Engineer: The target is a BrnT family toxin: MRVDELIWDDWNEEHIAKHGVSPEEVEDACQTKPVRARLVRDDTYALLGVTNGGRHLAVFLARRGKNIYYVVTARDMDVRERKSFGRR

The starting binder is a nanobody, numbered sequentially along its chain: QVQLVESGGGLVQAGGSLRLSCAASGFLSDDTEMRWYRQAPGKEREWVAAIFVGGGGTYYADSVKGRFTISRDNAKNTVYLQMNSLKPEDTAVYYCNVVDYSRSVFGVDYWGQGTQVTVSA

Computed backbone of the complex, before any changes:
């Protein structure tokens, strides 16, 4: 999965702030290898990534164009997600 | 575990209206998005409308914009689709879908069984 652009608005920035997550952290996690992604439904992906600071995030992205995604929400990974991410 | 039950489908003449309901049983977090999809015979399932339970806007496919309205009643754990100015091409099985983004990525989505909408000319 390739992310060229993330779309931000006041709502999604405020929403992820409820989880203590900044847009900068989401941008970082989406661009820093490795990442794991899975399709949740026709236009929405769950992306597991790690920031340069080592924070393990689950980021939910809705497709809006080729490699262009709207950030639906983002939060810290749970235990199952961290275990899955740590496998090669 | 969340279960979704759609209702409100039926037979209606073109130009008419229907209101679909999707009742959710079980807990839905504020990080839940609810959508309506539809599938006509011989066609792929297509997205119709979406609403985010924790707040935010509503979104519609171009083919239904201005005619359909999605809304929710959080006290009843129910989402509605008000369908106005119905056309024969709106004939389909309408499905409710829920994604709860607070759940593990291994079990985030749920689908209902669908409700039939038939629009006669």
């Amino acid at each position: 999965m390739r992310v060229d652009e993330l779309i931000w608005d006041d709502w999604n920035e405020e929403h992820i702030a409820k989880h203590g997550v900044s847009p900068e952290e989401v941008e970082d996690a989406c661009q820093t290898k490795p990442v794991r992604a899975r399709l949740v439904r026709d236009d929405t992906y769950a992306l597991l990534g790690v920031t340069n600071g080592g924070r393990h995030l689950a980021v939910f992205l809705a497709r809006r164009g080729k490699n262009i995604y709207y950030v639906v929400t983002a939060r810290d990974m749970d235990v199952r997600e961290r275990k899955s991410f740590g496998r090669r | 575990q969340v279960q979704l039950v759609e209702s409100g489908g039926g037979l209606v003449q073109a130009g008419g209206s229907l209101r679909l309901s999707c009742a959710a049983s079980g807990f839905l977090s504020d990080d839940t998005e609810m959508r309506w999809y539809r599938q006509a015979p011989g066609k792929e399932r297509e997205w119709v409308a979406a609403i985010f339970v924790g707040g935010g806007g509503t979104y519609y496919a171009d083919s239904v914009k201005g005619r359909f309205t999605i809304s929710r009643d959080n006290a009843k754990n129910t989402v509605y689709l008000q369908m106005n100015s119905l056309k024969p091409e709106d004939t389909a099985v309408y499905y409710c879908n829920v994604v709860d983004y607070s759940r593990s990525v291994f079990g985030v989505d749920y689908w209902g069984q669908g409700t039939q909408v038939t629009v006669s000319a």

Where does it sit?

Analyst: Across the target's strands and neighboring helices. Its CDR3 covers target Phe60, Val72 and Arg75, CDR2 meets Trp11, and CDR1 reaches His15, His19 and the charged Arg41 to Asp43 stretch. Every structure and binding outcome here is a computer prediction, not a measurement.

Engineer: Each step mutates the best design so far, the parent sequence. Binder Ser104 grazes target Arg75, Asp78, Arg80 and Glu81. True or false: S104T favors binding.

Analyst: False; predicted binding falls. Threonine grazes the same residues, so the contacts don't explain it.

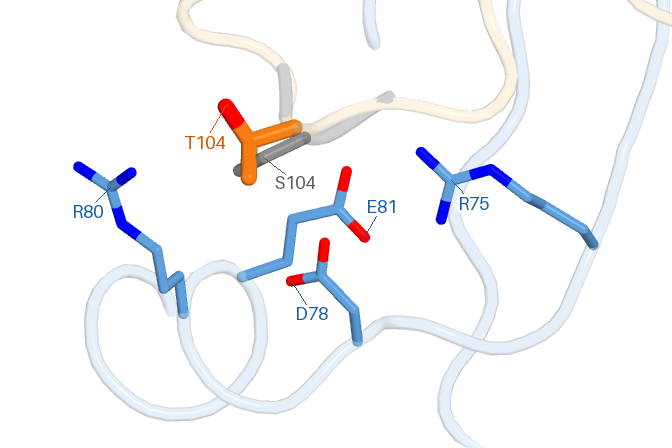
S104T beside target Arg75, Asp78, Arg80 and Glu81, with the old side chain gray, the new orange and target residues blue. In every panel, a dashed line is a polar contact in that particular model; some don't hold up in repeat predictions, and the text doesn't count them.

Engineer: Next come G55I, S104L and F106L. Binder Gly55 skims target Trp11, Ser104 is peripheral, and Phe106 rests against target Arg80, Glu81 and Ser84. Is this variant worse?

Analyst: Yes, far worse in the prediction. Ile55 meets target Trp11, but Leu104 touches little and Leu106 holds nothing steadily. Losing the ring's broad surface may contribute.

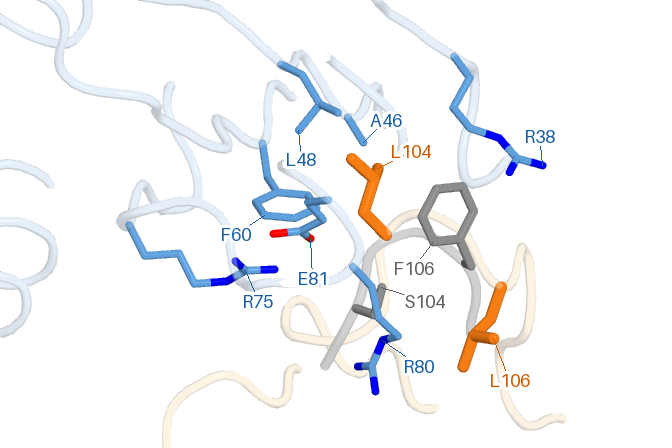
S104L and F106L with target Phe60, Arg75, Arg80 and Glu81.

Engineer: What happens with D30S, R35K and G55A? Binder Asp30 and Gly55 brush target His15 and Trp11, while Arg35 lies against target Arg41 and pairs with Asp43.

Analyst: Binding likely drops sharply. Lys35 keeps the salt bridge and Ala55 engages target Trp11, but binder Tyr37 and Asn97 lose hydrogen bonds to target Asp42 and Arg41. Keeping the charge may not preserve that network.

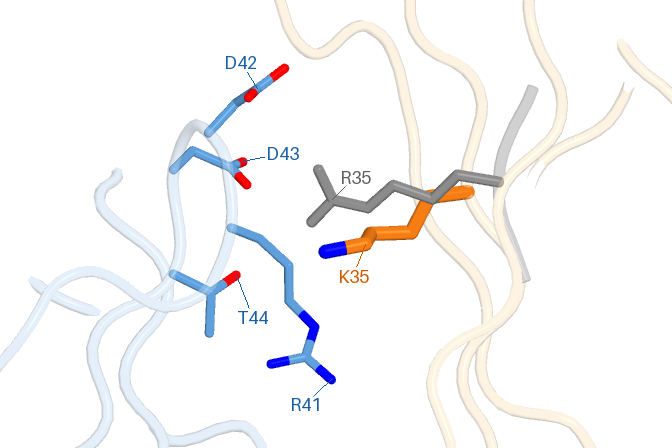
R35K with target Arg41, Asp42, Asp43 and Thr44.

Engineer: Do S102A, V105A and F106D weaken it? Binder Ser102 grazes target Arg75, Val105 nestles among target Arg38, Ala46, Leu48, Phe60 and Glu81, and Phe106 covers the adjacent helix.

Analyst: Yes, it is predicted to be much weaker. Ala105 retains only target Glu81, and Asp106 forms a salt bridge with target Arg80. One ion pair probably cannot replace so much nonpolar packing.

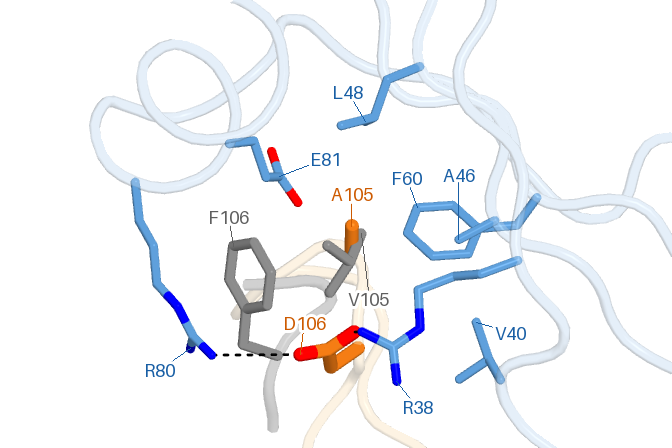
V105A and F106D with target Ala46, Leu48, Phe60, Arg80 and Glu81.

Engineer: Binder Asp31 hydrogen-bonds to target His15 and His19, Arg35 pairs with target Asp43, and Arg103's backbone bonds to target Arg75. What do D31N, R35F and R103Y do to affinity?

Analyst: They greatly reduce predicted affinity, leaving no reliable pose to inspect. Removing three charges may disrupt polar pairing.

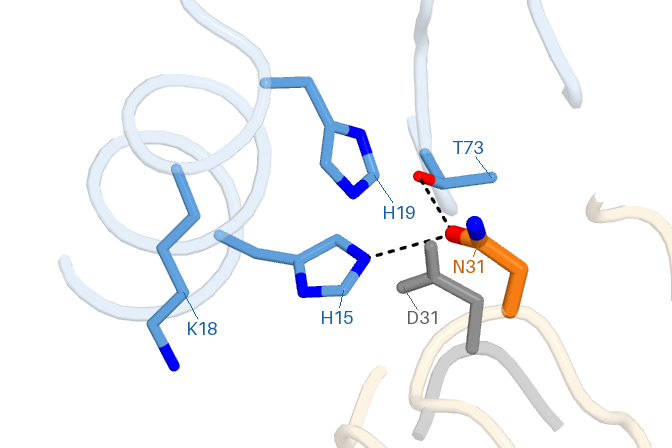
D31N with target His15, Lys18, His19 and Thr73.

Engineer: Binder Asn97 bonds to target Arg41, Tyr101 lies across target Thr44, Phe60, Val72 and Thr73, and Ser104 touches little. True or false: N97M, Y101T and S104T favor binding.

Analyst: False; they strongly disfavor predicted binding, and the binder cannot be placed with confidence. Threonine is probably too small to replace the ring at 101, though that mutation isn't isolated.

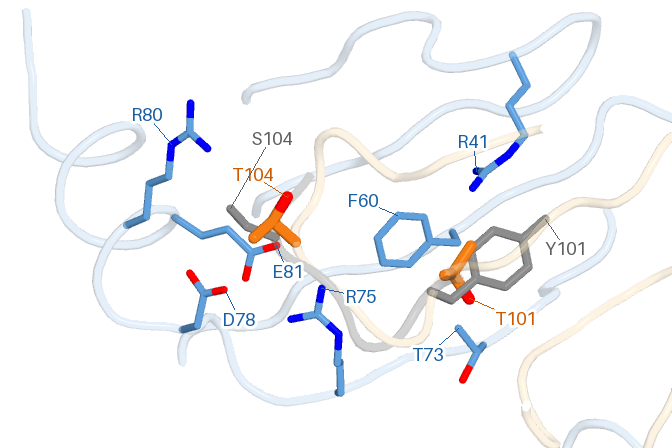
Y101T and S104T with target Phe60, Thr73, Arg75 and Asp78.

Engineer: Is S104K alone worse? That binder serine sits loosely among the target's mixed charges.

Analyst: Yes, predicted binding is far worse. Lys104 gains a backbone bond to target Arg75 but approaches target Arg80, and binder Phe106 picks up target Val40, Arg41 and Ala46. Repulsion between like charges may be rearranging the loop.

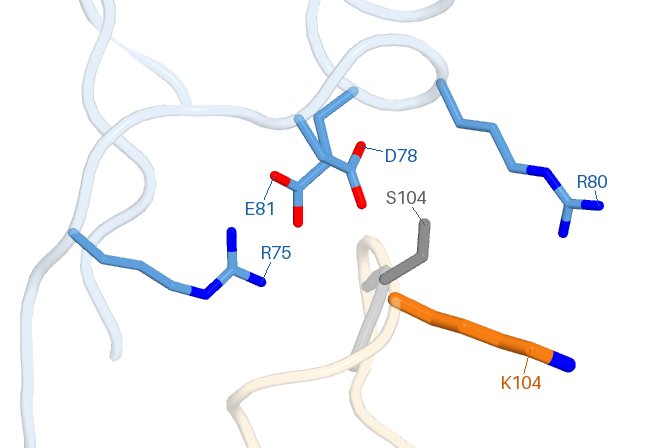
S104K with target Arg75, Asp78, Arg80 and Glu81.

Engineer: What happens with R35W, Y101W and F106W? Those binder residues currently meet target Asp43, Phe60 and Arg80, respectively, among others.

Analyst: Binding likely falls steeply, and no dependable pose emerges. Three bulky indoles may overcrowd the interface, and the salt-bridging arginine is gone.

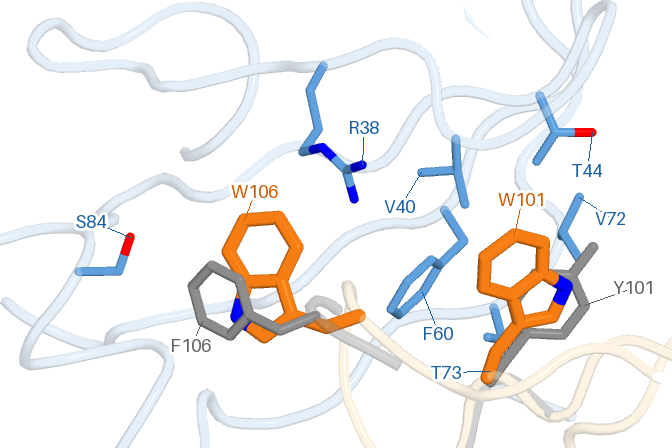
Y101W and F106W with target Arg38, Phe60, Val72 and Ser84.

Engineer: Do Y59R, S104T and V105I make a weaker binder? Its Tyr59 has no stable contact, Ser104 only slight ones, and Val105 occupies the patch around target Leu48.

Analyst: No, a stronger one is predicted, and it becomes the parent sequence. Arg59 pairs with target Asp43, bonds to Thr44 and touches Ala62, while Ile105 sits against target Ala46 and Phe60. Since S104T alone lost, the new charge pair or larger nonpolar side chain plausibly helps.

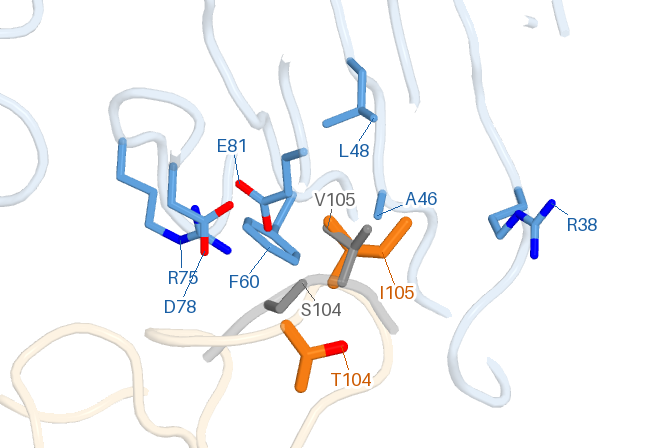
V105I and S104T with target Ala46, Phe60, Arg75 and Glu81.

Engineer: Binder Phe52 contacts target Trp11, His15, Val72 and Thr73, Val99 leans on target Arg41, and Arg103 skims target Arg75 and Asp78. What do F52I, V99N and R103A do to affinity?

Analyst: They reduce it in the model. Ile52 keeps only target Trp11 and Val72, Asn99 still meets target Arg41, and Ala103 makes a backbone bond to target Arg75. These contacts single out no cause.

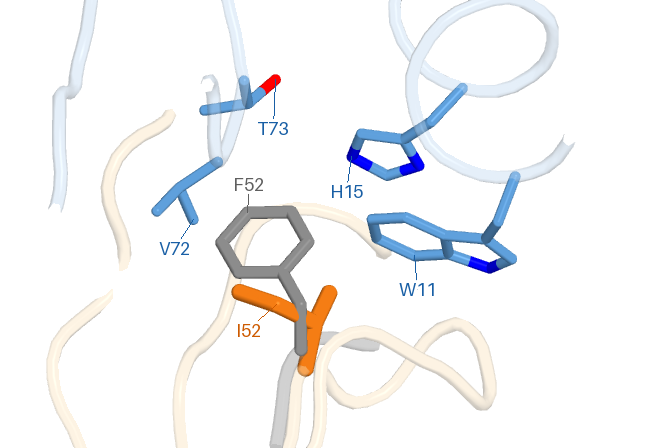
F52I with target Trp11, His15, Val72 and Thr73.

Engineer: Binder Val108 now has no lasting target contact. True or false: V108P favors binding.

Analyst: True, as predicted, so it joins the parent sequence. Proline makes no steady contact either, but binder Asn97 regains its bond to target Arg41, Tyr37 moves to target Asp43, and Arg59 loses its salt bridge. Proline restricts the backbone, so it may help by shaping CDR3.

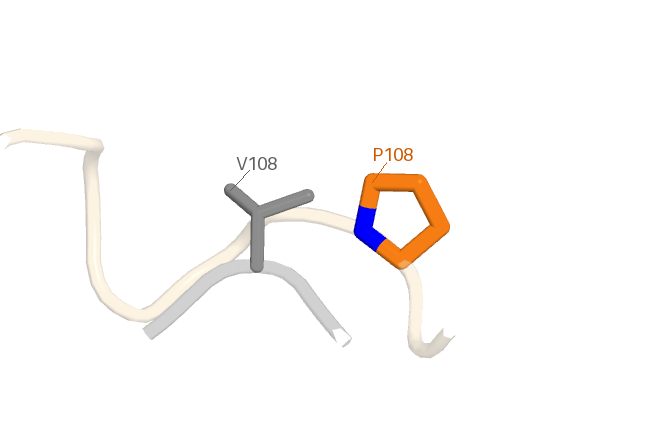
V108P, with the old binder overlaid on the new pose and no target residue near enough to draw.

Engineer: Binder Asp31 bonds to target His19, Phe52 contacts target Trp11, His15 and Val72, and Phe106 contacts target Arg38, Arg80, Glu81 and Ser84. Is the D31S, F52Y and F106W variant worse?

Analyst: Yes, by a wide predicted margin. Trp106 keeps those partners, but Ser31 loses its hydrogen bond and Tyr52 leaves target Trp11. Those two losses may matter.

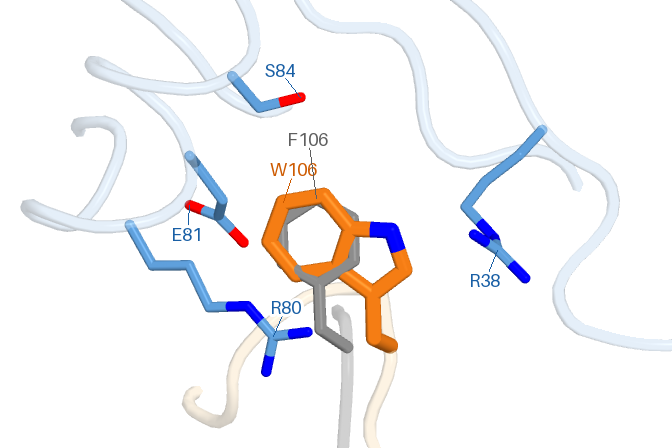
F106W with target Arg38, Arg80, Glu81 and Ser84.

Engineer: What happens with F52T, Y101R and S102V? Binder Phe52 and Tyr101 both touch target Val72, and Ser102 brushes target Arg75.

Analyst: Binding likely collapses, with no trustworthy pose. Replacing both rings with polar side chains probably leaves nonpolar target surface poorly covered.

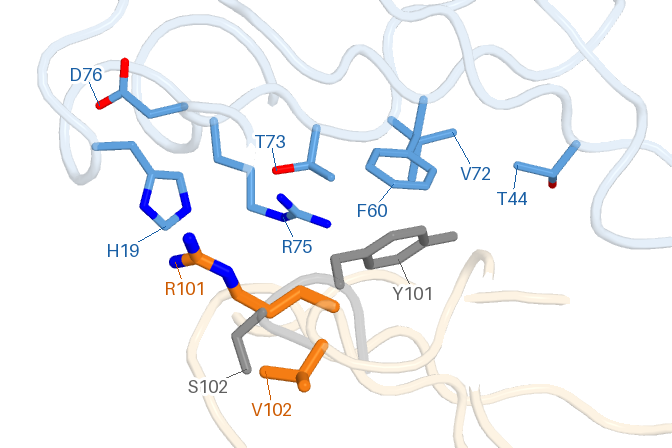
Y101R and S102V with target Phe60, Val72, Thr73 and Arg75.

Engineer: Do G56Y, R103Q and T104I weaken it? Binder Gly56 grazes target Trp11, Arg103's backbone bonds to target Arg75, and Thr104 now bonds to target Asp78.

Analyst: Yes, predicted binding is weaker. Tyr56 meets target Trp11, but Gln103 loses steady contact and Ile104 relocates to target Val40, Arg41 and Phe60. The loop seems to trade hydrogen bonds for less useful packing.

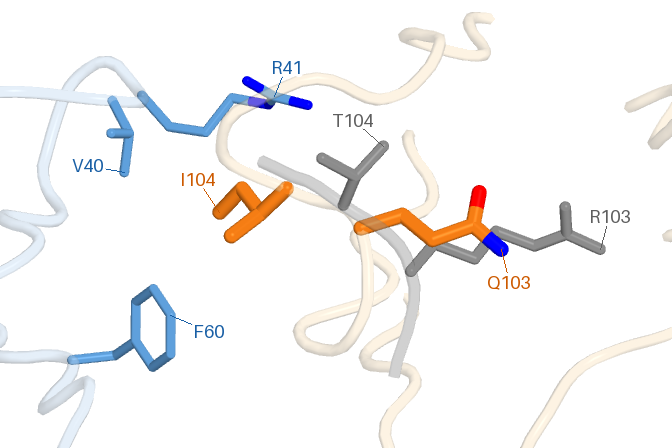
T104I and R103Q with target Val40, Arg41 and Phe60, the old binder overlaid on the new pose.

Engineer: Binder Gly57 lightly touches target Trp11. What does G57P do to affinity?

Analyst: It lowers predicted affinity. Pro57 reaches target Tyr70, but binder Tyr37 and Trp47 lose target Asp43, which may outweigh that gain.

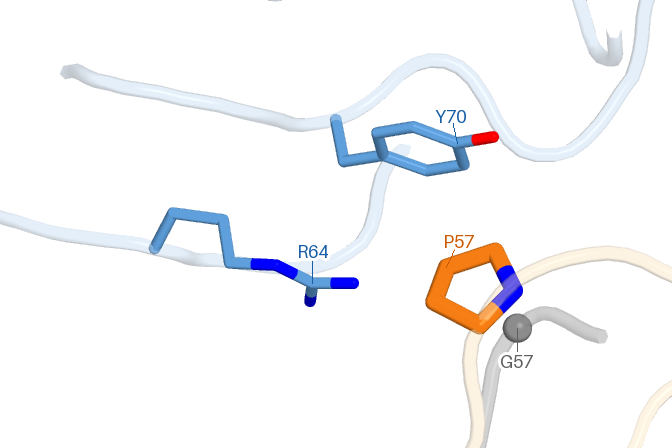
G57P with target Arg64 and Tyr70, the old binder overlaid on the new pose.

Engineer: Binder Phe52 and Gly57 lie by target Trp11, and Val99 against target Arg41. True or false: F52I, G57P and V99N together favor binding.

Analyst: True in the prediction, and all three are kept. Ile52 contacts target Trp11 and Val72, Pro57 target Tyr70, and Asn99 target Arg41. Binder Asp31 adds target Thr73, and Glu33 pairs with target Arg41. Each mutation appeared in a losing step, so context seems decisive; perhaps the smaller Ile52 accommodates the proline.

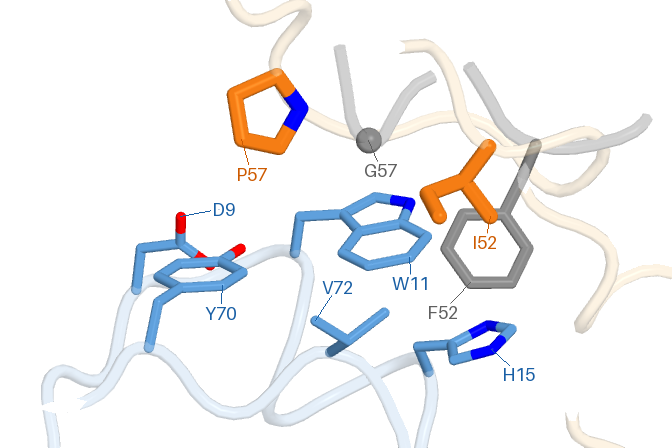
F52I and G57P with target Trp11, His15, Tyr70 and Val72.

Engineer: Which design is best overall?

Analyst: That one, carrying F52I, G57P, Y59R, V99N, S104T, V105I and V108P. It is predicted to bind far better than the start, with a confidently modelled interface: QVQLVESGGGLVQAGGSLRLSCAASGFLSDDTEMRWYRQAPGKEREWVAAIIVGGGPTRYADSVKGRFTISRDNAKNTVYLQMNSLKPEDTAVYYCNVNDYSRTIFGPDYWGQGTQVTVSA

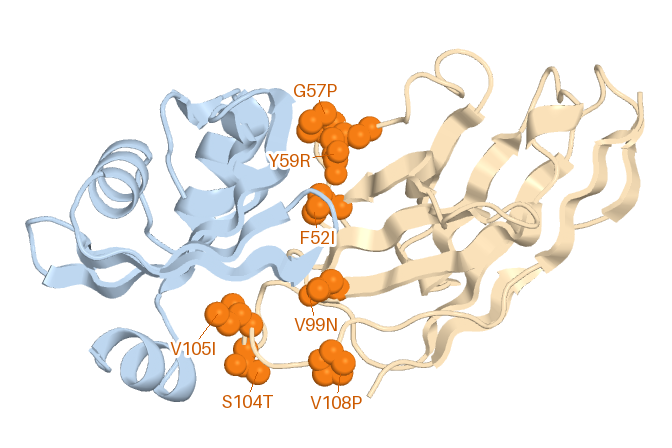
The final complex, target pale blue and binder pale orange, with side chains changed from the start as orange spheres.

Engineer: What does this target want from a binder?

Analyst: The predictions favor a nonpolar center: binder Tyr101 on target Phe60 and Val72, a branched side chain at binder 105 against target Ala46 and Leu48, and binder Phe106 along the target's Arg80 to Ser84 helix. Around it they favor matched polar groups, with binder Asp31 at target His15 and His19, binder Glu33 at target Arg41, and binder Arg35 and Arg59 at target Asp43.

Binder 104 suits a small hydroxyl side chain, and Pro108 helps without steady contact. Binder Ile52 and Pro57 cover target Trp11 and Tyr70, but gain only in combination, alongside Asn99.

The predictions argue against lysine at binder 104, shrinking 105, or replacing 35, 101 or 106, although all but the lysine were tested only alongside other mutations.